Shaping a minibinder against a fimbrial protein

The starting design is a 65-residue minibinder that lays an extended strand between strands of its target, a fimbrial protein, with a helix resting alongside.

Target: MKFNSTLLALSVAALFATGTANAAITGTPSAKLTVQSTITAGTCTAKVTNSAGADATEVNFGDVYKADLENKSRVEPLKISFTGCAGVKKAMVSAASGTGGSCSGNNLDGDAYAAGQNTAFELWSGAVDSGLQLNCKTPPAAQAVTITSGVGEFPMNSRIVIAKDKTIADVGTGSVTAPVTFTVTYQ

Starting design: QLPQRLYAFFFARLYPDNGRGRGASPEARRRRAAEEAAMRARMAEQMRRYEEEEEEERRRQRQQQ

Predicted starting complex, target first:
Amino acid sequence: MKFNSTLLALSVAALFATGTANAAITGTPSAKLTVQSTITAGTCTAKVTNSAGADATEVNFGDVYKADLENKSRVEPLKISFTGCAGVKKAMVSAASGTGGSCSGNNLDGDAYAAGQNTAFELWSGAVDSGLQLNCKTPPAAQAVTITSGVGEFPMNSRIVIAKDKTIADVGTGSVTAPVTFTVTYQ
Amino acid sequence: QLPQRLYAFFFARLYPDNGRGRGASPEARRRRAAEEAAMRARMAEQMRRYEEEEEEERRRQRQQQ
């Protein structure tokens, strides 16, 4: 015996006056808007900017000599500038080797971004050696940027170095480059 | 919400200790400068293309809602 299949619903429809059958149907409408509040995350305009504050996809070290590599003395600043932020209290930033790039070292496991000719670029939040290195192979957790009055910045430094597992004698000449991709999420 | 990506690259010219084109003809220096400029232009264009592709993907996802 299946009392549910006997369907008190079917029996109910039979018991109601013909004009009231639709009343049972109308009592169920999910016409009630179940509001899914879509909380739209806020956004910023974010750009990488160079030492002069201009938009730049390139961080240009210019001429680098072997002494610069041996002394680890060649550093270039960069930052991510956040402007026009709406509904944002923080930006979370992480870095990774860009498409076609890798980490330095024979096993691609170095803390710097491989650039060729047995060189690499370090990336630091804050000052080299005293800040936080944005390690290529083992990156830190995403870094928080406070947004105040719709703006914020994430200052960094890059230092060109000898690649992991190499010596100054291994360093070549010519143009070198390394891609980097920043991932930003907003809170 | 999709993460936002920013695309950049580092660039340097590595020199031995022999000086900046000492002994190189003016034509050799111009050729090196042109090759460098072409490499930098290719990298910049690639970064711009990645940004355009990401923006198009965001547009498509908004239109599929």

Binder residues 4 to 15 form the strand, hydrogen-bonding through their backbone to target stretches T57 to V64 and G174 to V184. Binder L6, F10 and L14 meet largely hydrophobic surfaces, while R13 and R40 form salt bridges with target D63 and E58. All structures and binding effects here are computed, not measured. Changes are always to the binder, and each mutant is compared with the current lead, initially the starting design.

What follows from L to Y at position 14, in the strand?

Result: Predicted affinity is essentially unchanged, and the leucine stays. Tyrosine keeps target V64 and the backbone bond to G174, but trades Q117, T119, T173 and V176 for Y65, K66, L69, V171 and G172. One patch apparently substitutes for another.

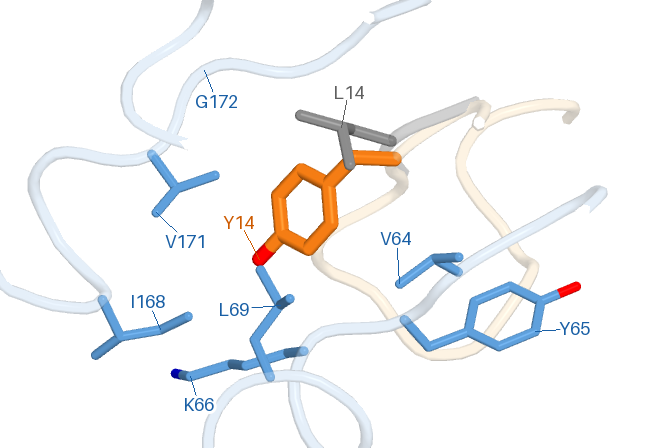
L to Y at position 14 near target V64, Y65 and L69, with the old side chain gray, the new orange and target residues blue. Throughout, dashed lines are the polar contacts of just the one model drawn; the description keeps to bonds found in a majority of the models.

How do A to H at position 8, A to D at position 12 and E to Q at position 36 fare together?

Result: A large predicted loss, with no reliable placement of the binder. Binder A12 had touched target F121, where a charge would plausibly be costly. Histidine may also crowd position 8 beside target T57, while helix residue E36 had only grazed S175. No single cause is isolated.

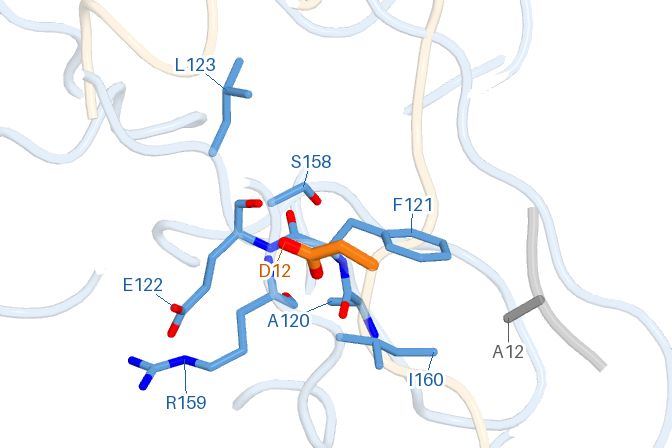
A to D at position 12, overlaid on the earlier pose, near target F121, L123 and I160.

What about R to Q at position 40, in the helix?

Result: This is expected to reduce affinity. Arginine forms a salt bridge with target E58, which the shorter, neutral glutamine scarcely reaches. Losing that polar partnership is the likely cost.

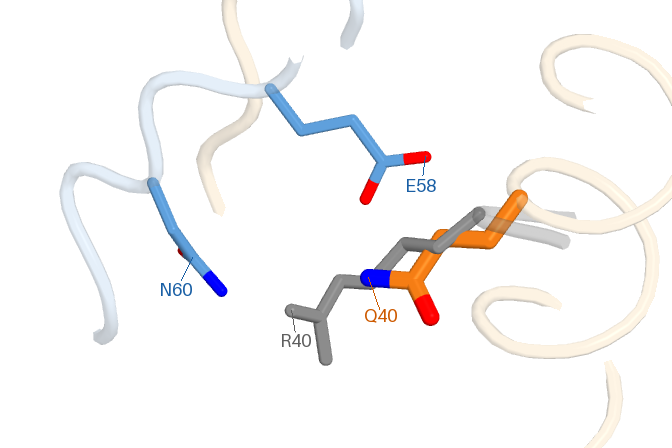
R to Q at position 40 beside target E58 and N60.

What happens with A to I at position 8, F to M at position 11 and R to Y at position 13?

Result: The mutant outperforms the starting design in silico and becomes the current lead. Isoleucine reaches target V48, V180 and F182, plausibly filling hydrophobic space that alanine leaves empty. Methionine keeps target E58 and exchanges S175 for N60. Tyrosine gives up the D63 salt bridge to lie against G174 and S175. Backbone pairing survives, and the credit belongs to the set.

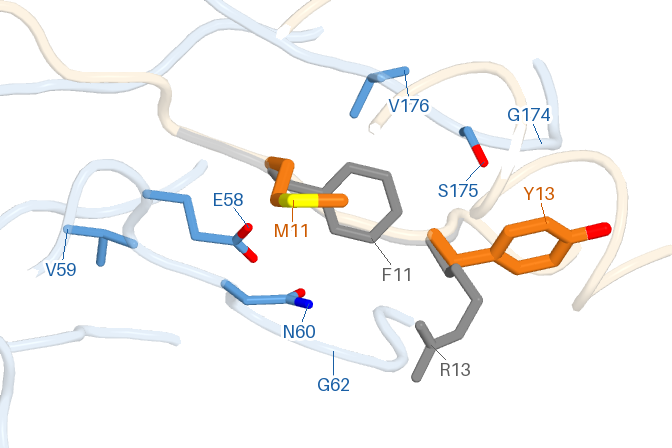
F to M at position 11 and R to Y at position 13, near target E58, N60, G174 and S175.

How does the design respond to Y to P at position 7, I to A at position 8, Y to H at position 15 and R to P at position 40?

Result: It scores far below the current lead. Alanine loses target V48, and the prolines give up packing on T181 and the E58 salt bridge. Proline, lacking a backbone NH, may also strain both strand and helix. Histidine adds a hydrogen bond to target D63, evidently too little to compensate.

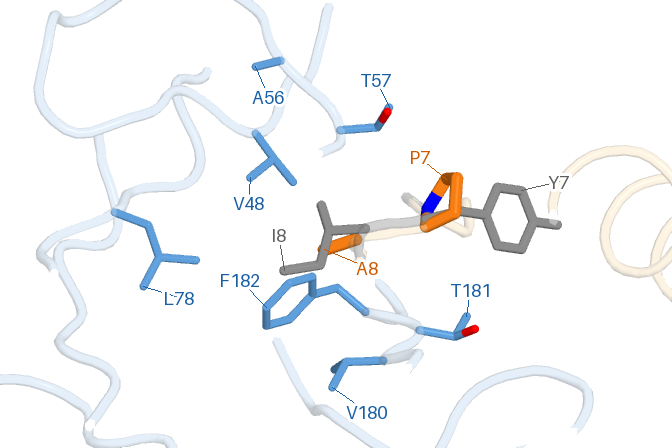
I to A at position 8 and Y to P at position 7, near target V48, T181 and F182.

What comes of R to F at position 5, Y to M at position 13, R to N at position 32 and E to D at position 35?

Result: No clear predicted change, so none is kept. Phenylalanine adds target T183 to T181, while methionine and aspartate maintain contact with S175. Asparagine swaps binder R32's salt bridge with target D63 for a hydrogen bond to the G174 backbone. These exchanges may be individually minor or may cancel.

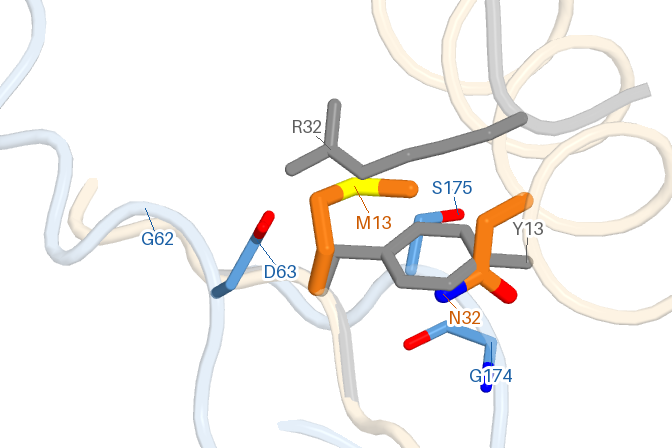
Y to M at position 13 and R to N at position 32, near target D63, G174 and S175.

What is the effect of F to Y at position 10, A to H at position 12 and R to T at position 32?

Result: Predicted affinity falls sharply, and no dependable bound arrangement emerges. Binder F10 had nestled among target V59, L78, F121 and V180, an awkward place for a hydroxyl, and histidine may be too bulky for position 12. Threonine also removes the charge that paired with target D63, though the previous mutant tolerated that loss.

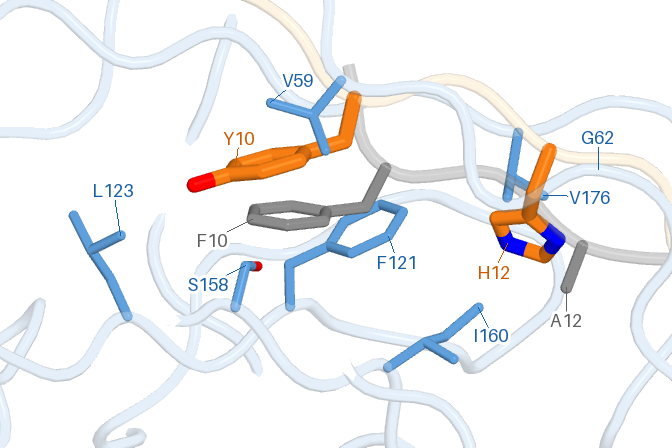
F to Y at position 10 and A to H at position 12, near target V59, F121 and I160.

How does P to D at position 16, just past the strand, fare?

Result: It scores level with the current lead and is set aside. Aspartate touches target T173 as proline does, with no salt bridge to exploit its charge.

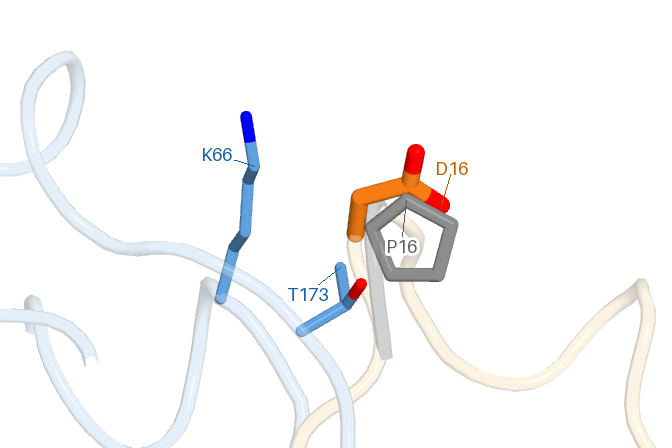
P to D at position 16 near target K66 and T173.

And Y to W at position 15, the strand's last residue?

Result: This is expected to enhance affinity, and the mutant becomes the current lead. Tryptophan preserves packing on target D63 and Y65 and the backbone bond to V64, and adds a hydrogen bond to D63. A broad ring carrying an NH donor appears to suit this mixed aromatic and acidic patch.

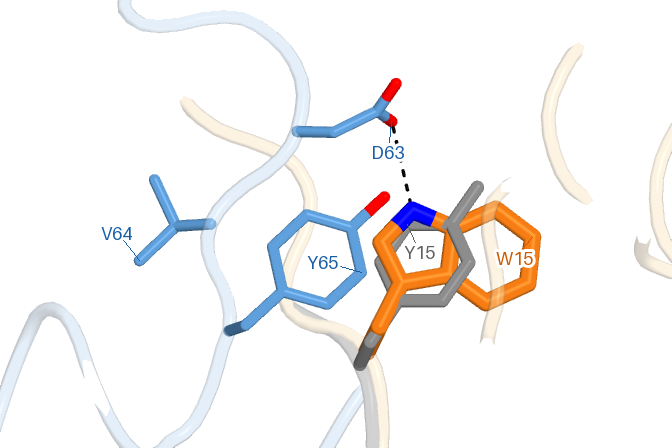
Y to W at position 15 beside target D63, V64 and Y65.

What do P to R at position 3, F to M at position 10, D to E at position 17 and M to F at position 39 do?

Result: The mutant underperforms heavily in silico. Methionine reaches target Y113 but loses L78 and S158, perhaps filling the pocket less well than a ring. Glutamate drops the backbone bond to target K66, and binder F39 loses V176. Arginine's firmer contact with target T183 does not offset the combined cost.

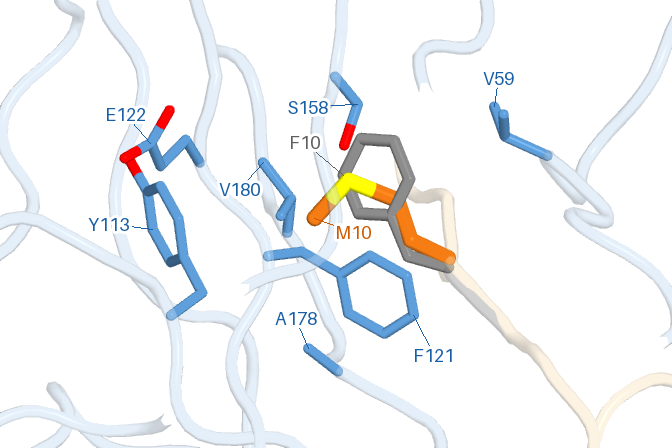
F to M at position 10 near target V59, Y113, F121 and V180.

What about Q to Y at position 46, in the helix?

Result: A large predicted loss. Where glutamine only brushes target T99, tyrosine hydrogen-bonds to its backbone and packs against T99 and P179. Binder Y50, however, loses its own hold on T99. The new ring seems to displace an existing contact, although that may not explain so steep a drop.

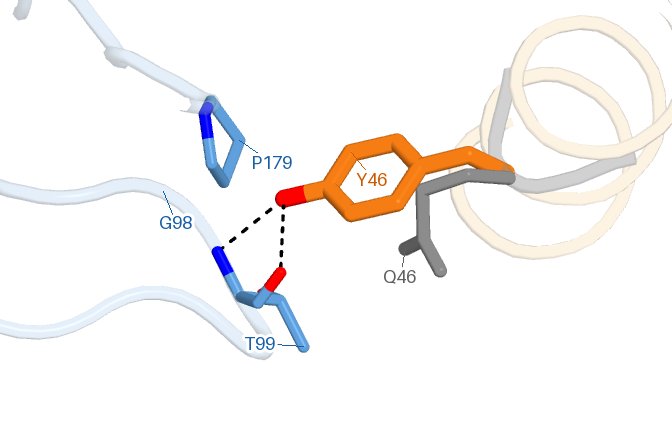
Q to Y at position 46 near target G98, T99 and P179.

How do M to L at position 11, G to A at position 21 and M to F at position 39 combine?

Result: They score far below the current lead. Leucine retains methionine's contacts, and loop position 21 loses only a glancing touch on target Y65. Phenylalanine keeps target T177 but loses S175 and V176, while binder M43 leaves target E58. A rigid ring may seat the helix less well than flexible methionine.

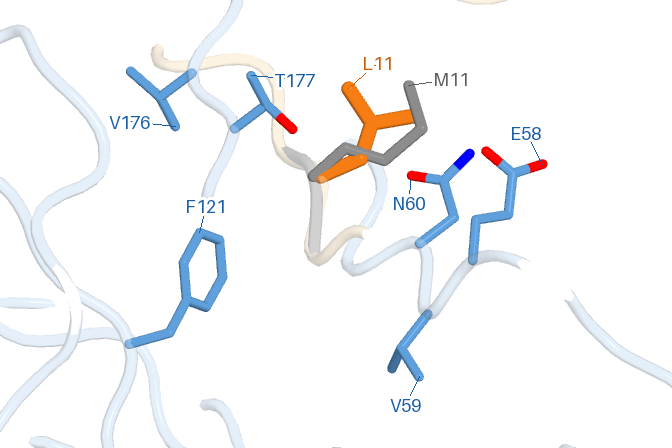
M to L at position 11 near target E58, V59 and N60.

What follows from Q to V at position 1, L to F at position 2 and R to M at position 22, all in loops?

Result: A predicted loss. Valine rests on target A41 where glutamine grazed Y186, and positions 2 and 22 make no lasting target contact before or after. The contacts leave this decline unexplained.

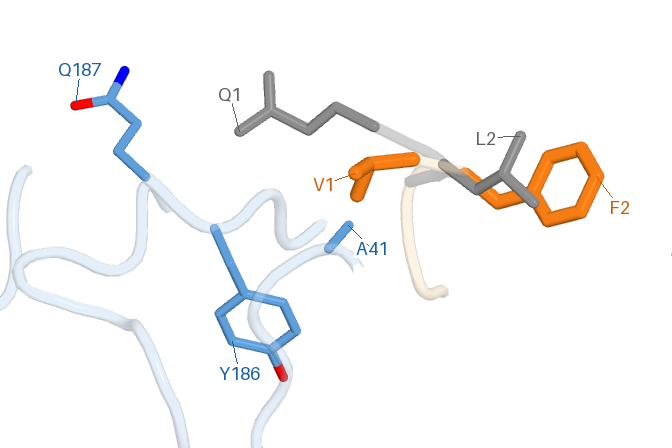
Q to V at position 1 and L to F at position 2, near target A41 and Y186.

What happens with Q to E at position 4, P to D at position 16, G to E at position 19 and E to D at position 54?

Result: A predicted gain, making this the current lead. Binder D16 trades target T173 for a salt bridge with K66, while binder W15 gains a backbone bond to K66. Binder E4 keeps the bonds to target V184 and Y186, E19 still only skims target Y65, and position 54 stays clear. The salt bridge may help, but aspartate alone made no clear difference earlier, so its value may depend on W15 or the accompanying changes.

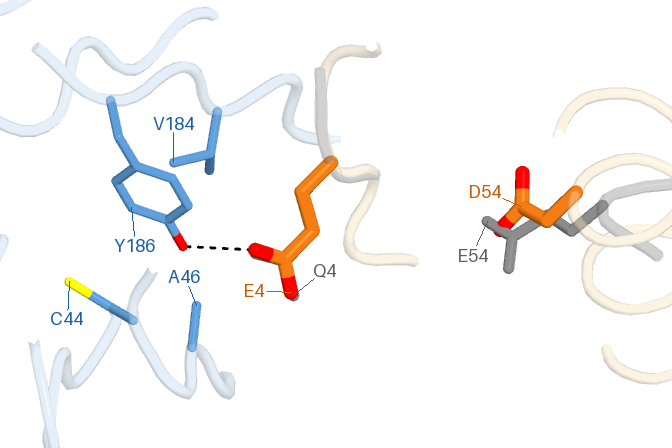
Q to E at position 4 and E to D at position 54, with target A46, V184 and Y186.

What comes of M to L at position 11, M to F at position 39 and Y to R at position 50?

Result: These are expected to reduce affinity greatly. Leucine loses target E58, phenylalanine again loses S175 and V176, and arginine surrenders tyrosine's hydrogen bond and packing at T99. Every mutant carrying binder F39 fares poorly, which casts suspicion on it, though it never appears alone.

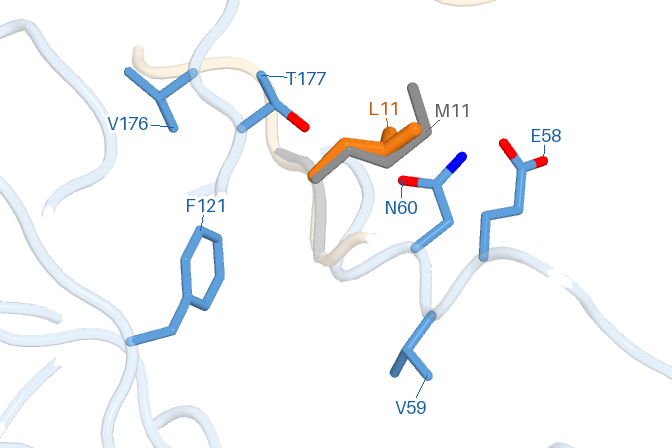
M to L at position 11 beside target E58, N60 and T177.

How does R to H at position 40 fare?

Result: It ties in silico, and arginine stays. Histidine replaces the salt bridge with a hydrogen bond and packing against target E58. Read alongside glutamine, this suggests that engaging E58 matters more than carrying a full charge.

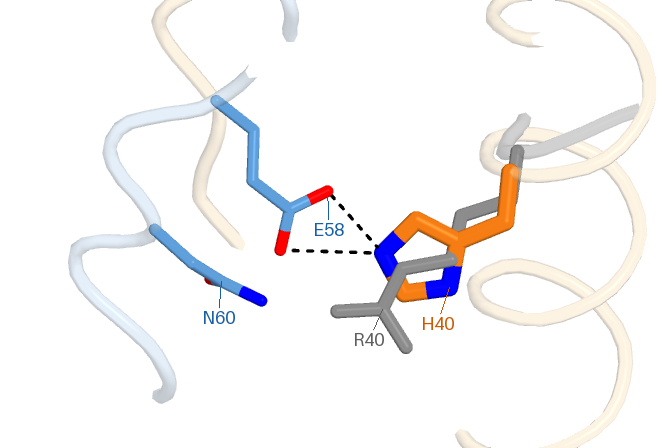
R to H at position 40 beside target E58 and N60.

The best design overall scores far above the start and has a confidently predicted interface. It carries E4, I8, M11, Y13, W15, D16, E19 and D54.

Final design: QLPERLYIFFMAYLWDDNERGRGASPEARRRRAAEEAAMRARMAEQMRRYEEEDEEERRRQRQQQ

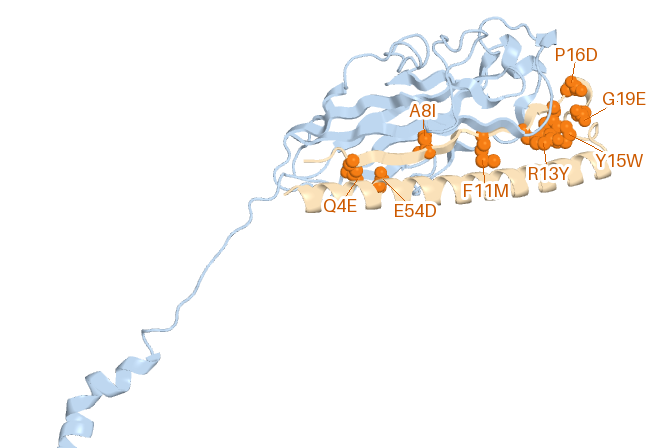
The final complex, with the target pale blue, the binder pale orange and side chains that differ from the start as orange spheres.

The predictions favor an unbroken binder strand from positions 4 to 15, with hydrophobic L6, I8 and F10 against target V48, V59, F121 and F182, a small alanine at 12, and leucine or tyrosine at 14. Near the strand's end they favor tryptophan at 15 against target D63 and Y65 and, more tentatively, aspartate at 16 facing K66. In the helix they favor methionine at 39, arginine or histidine at 40 to engage target E58, and tyrosine at 50 on T99.

They disfavor tyrosine at 46 and glutamine at 40. On the weaker evidence of combined changes, they also argue against proline within the strand or helix, replacing F10, charge or bulk at 12, and phenylalanine at 39.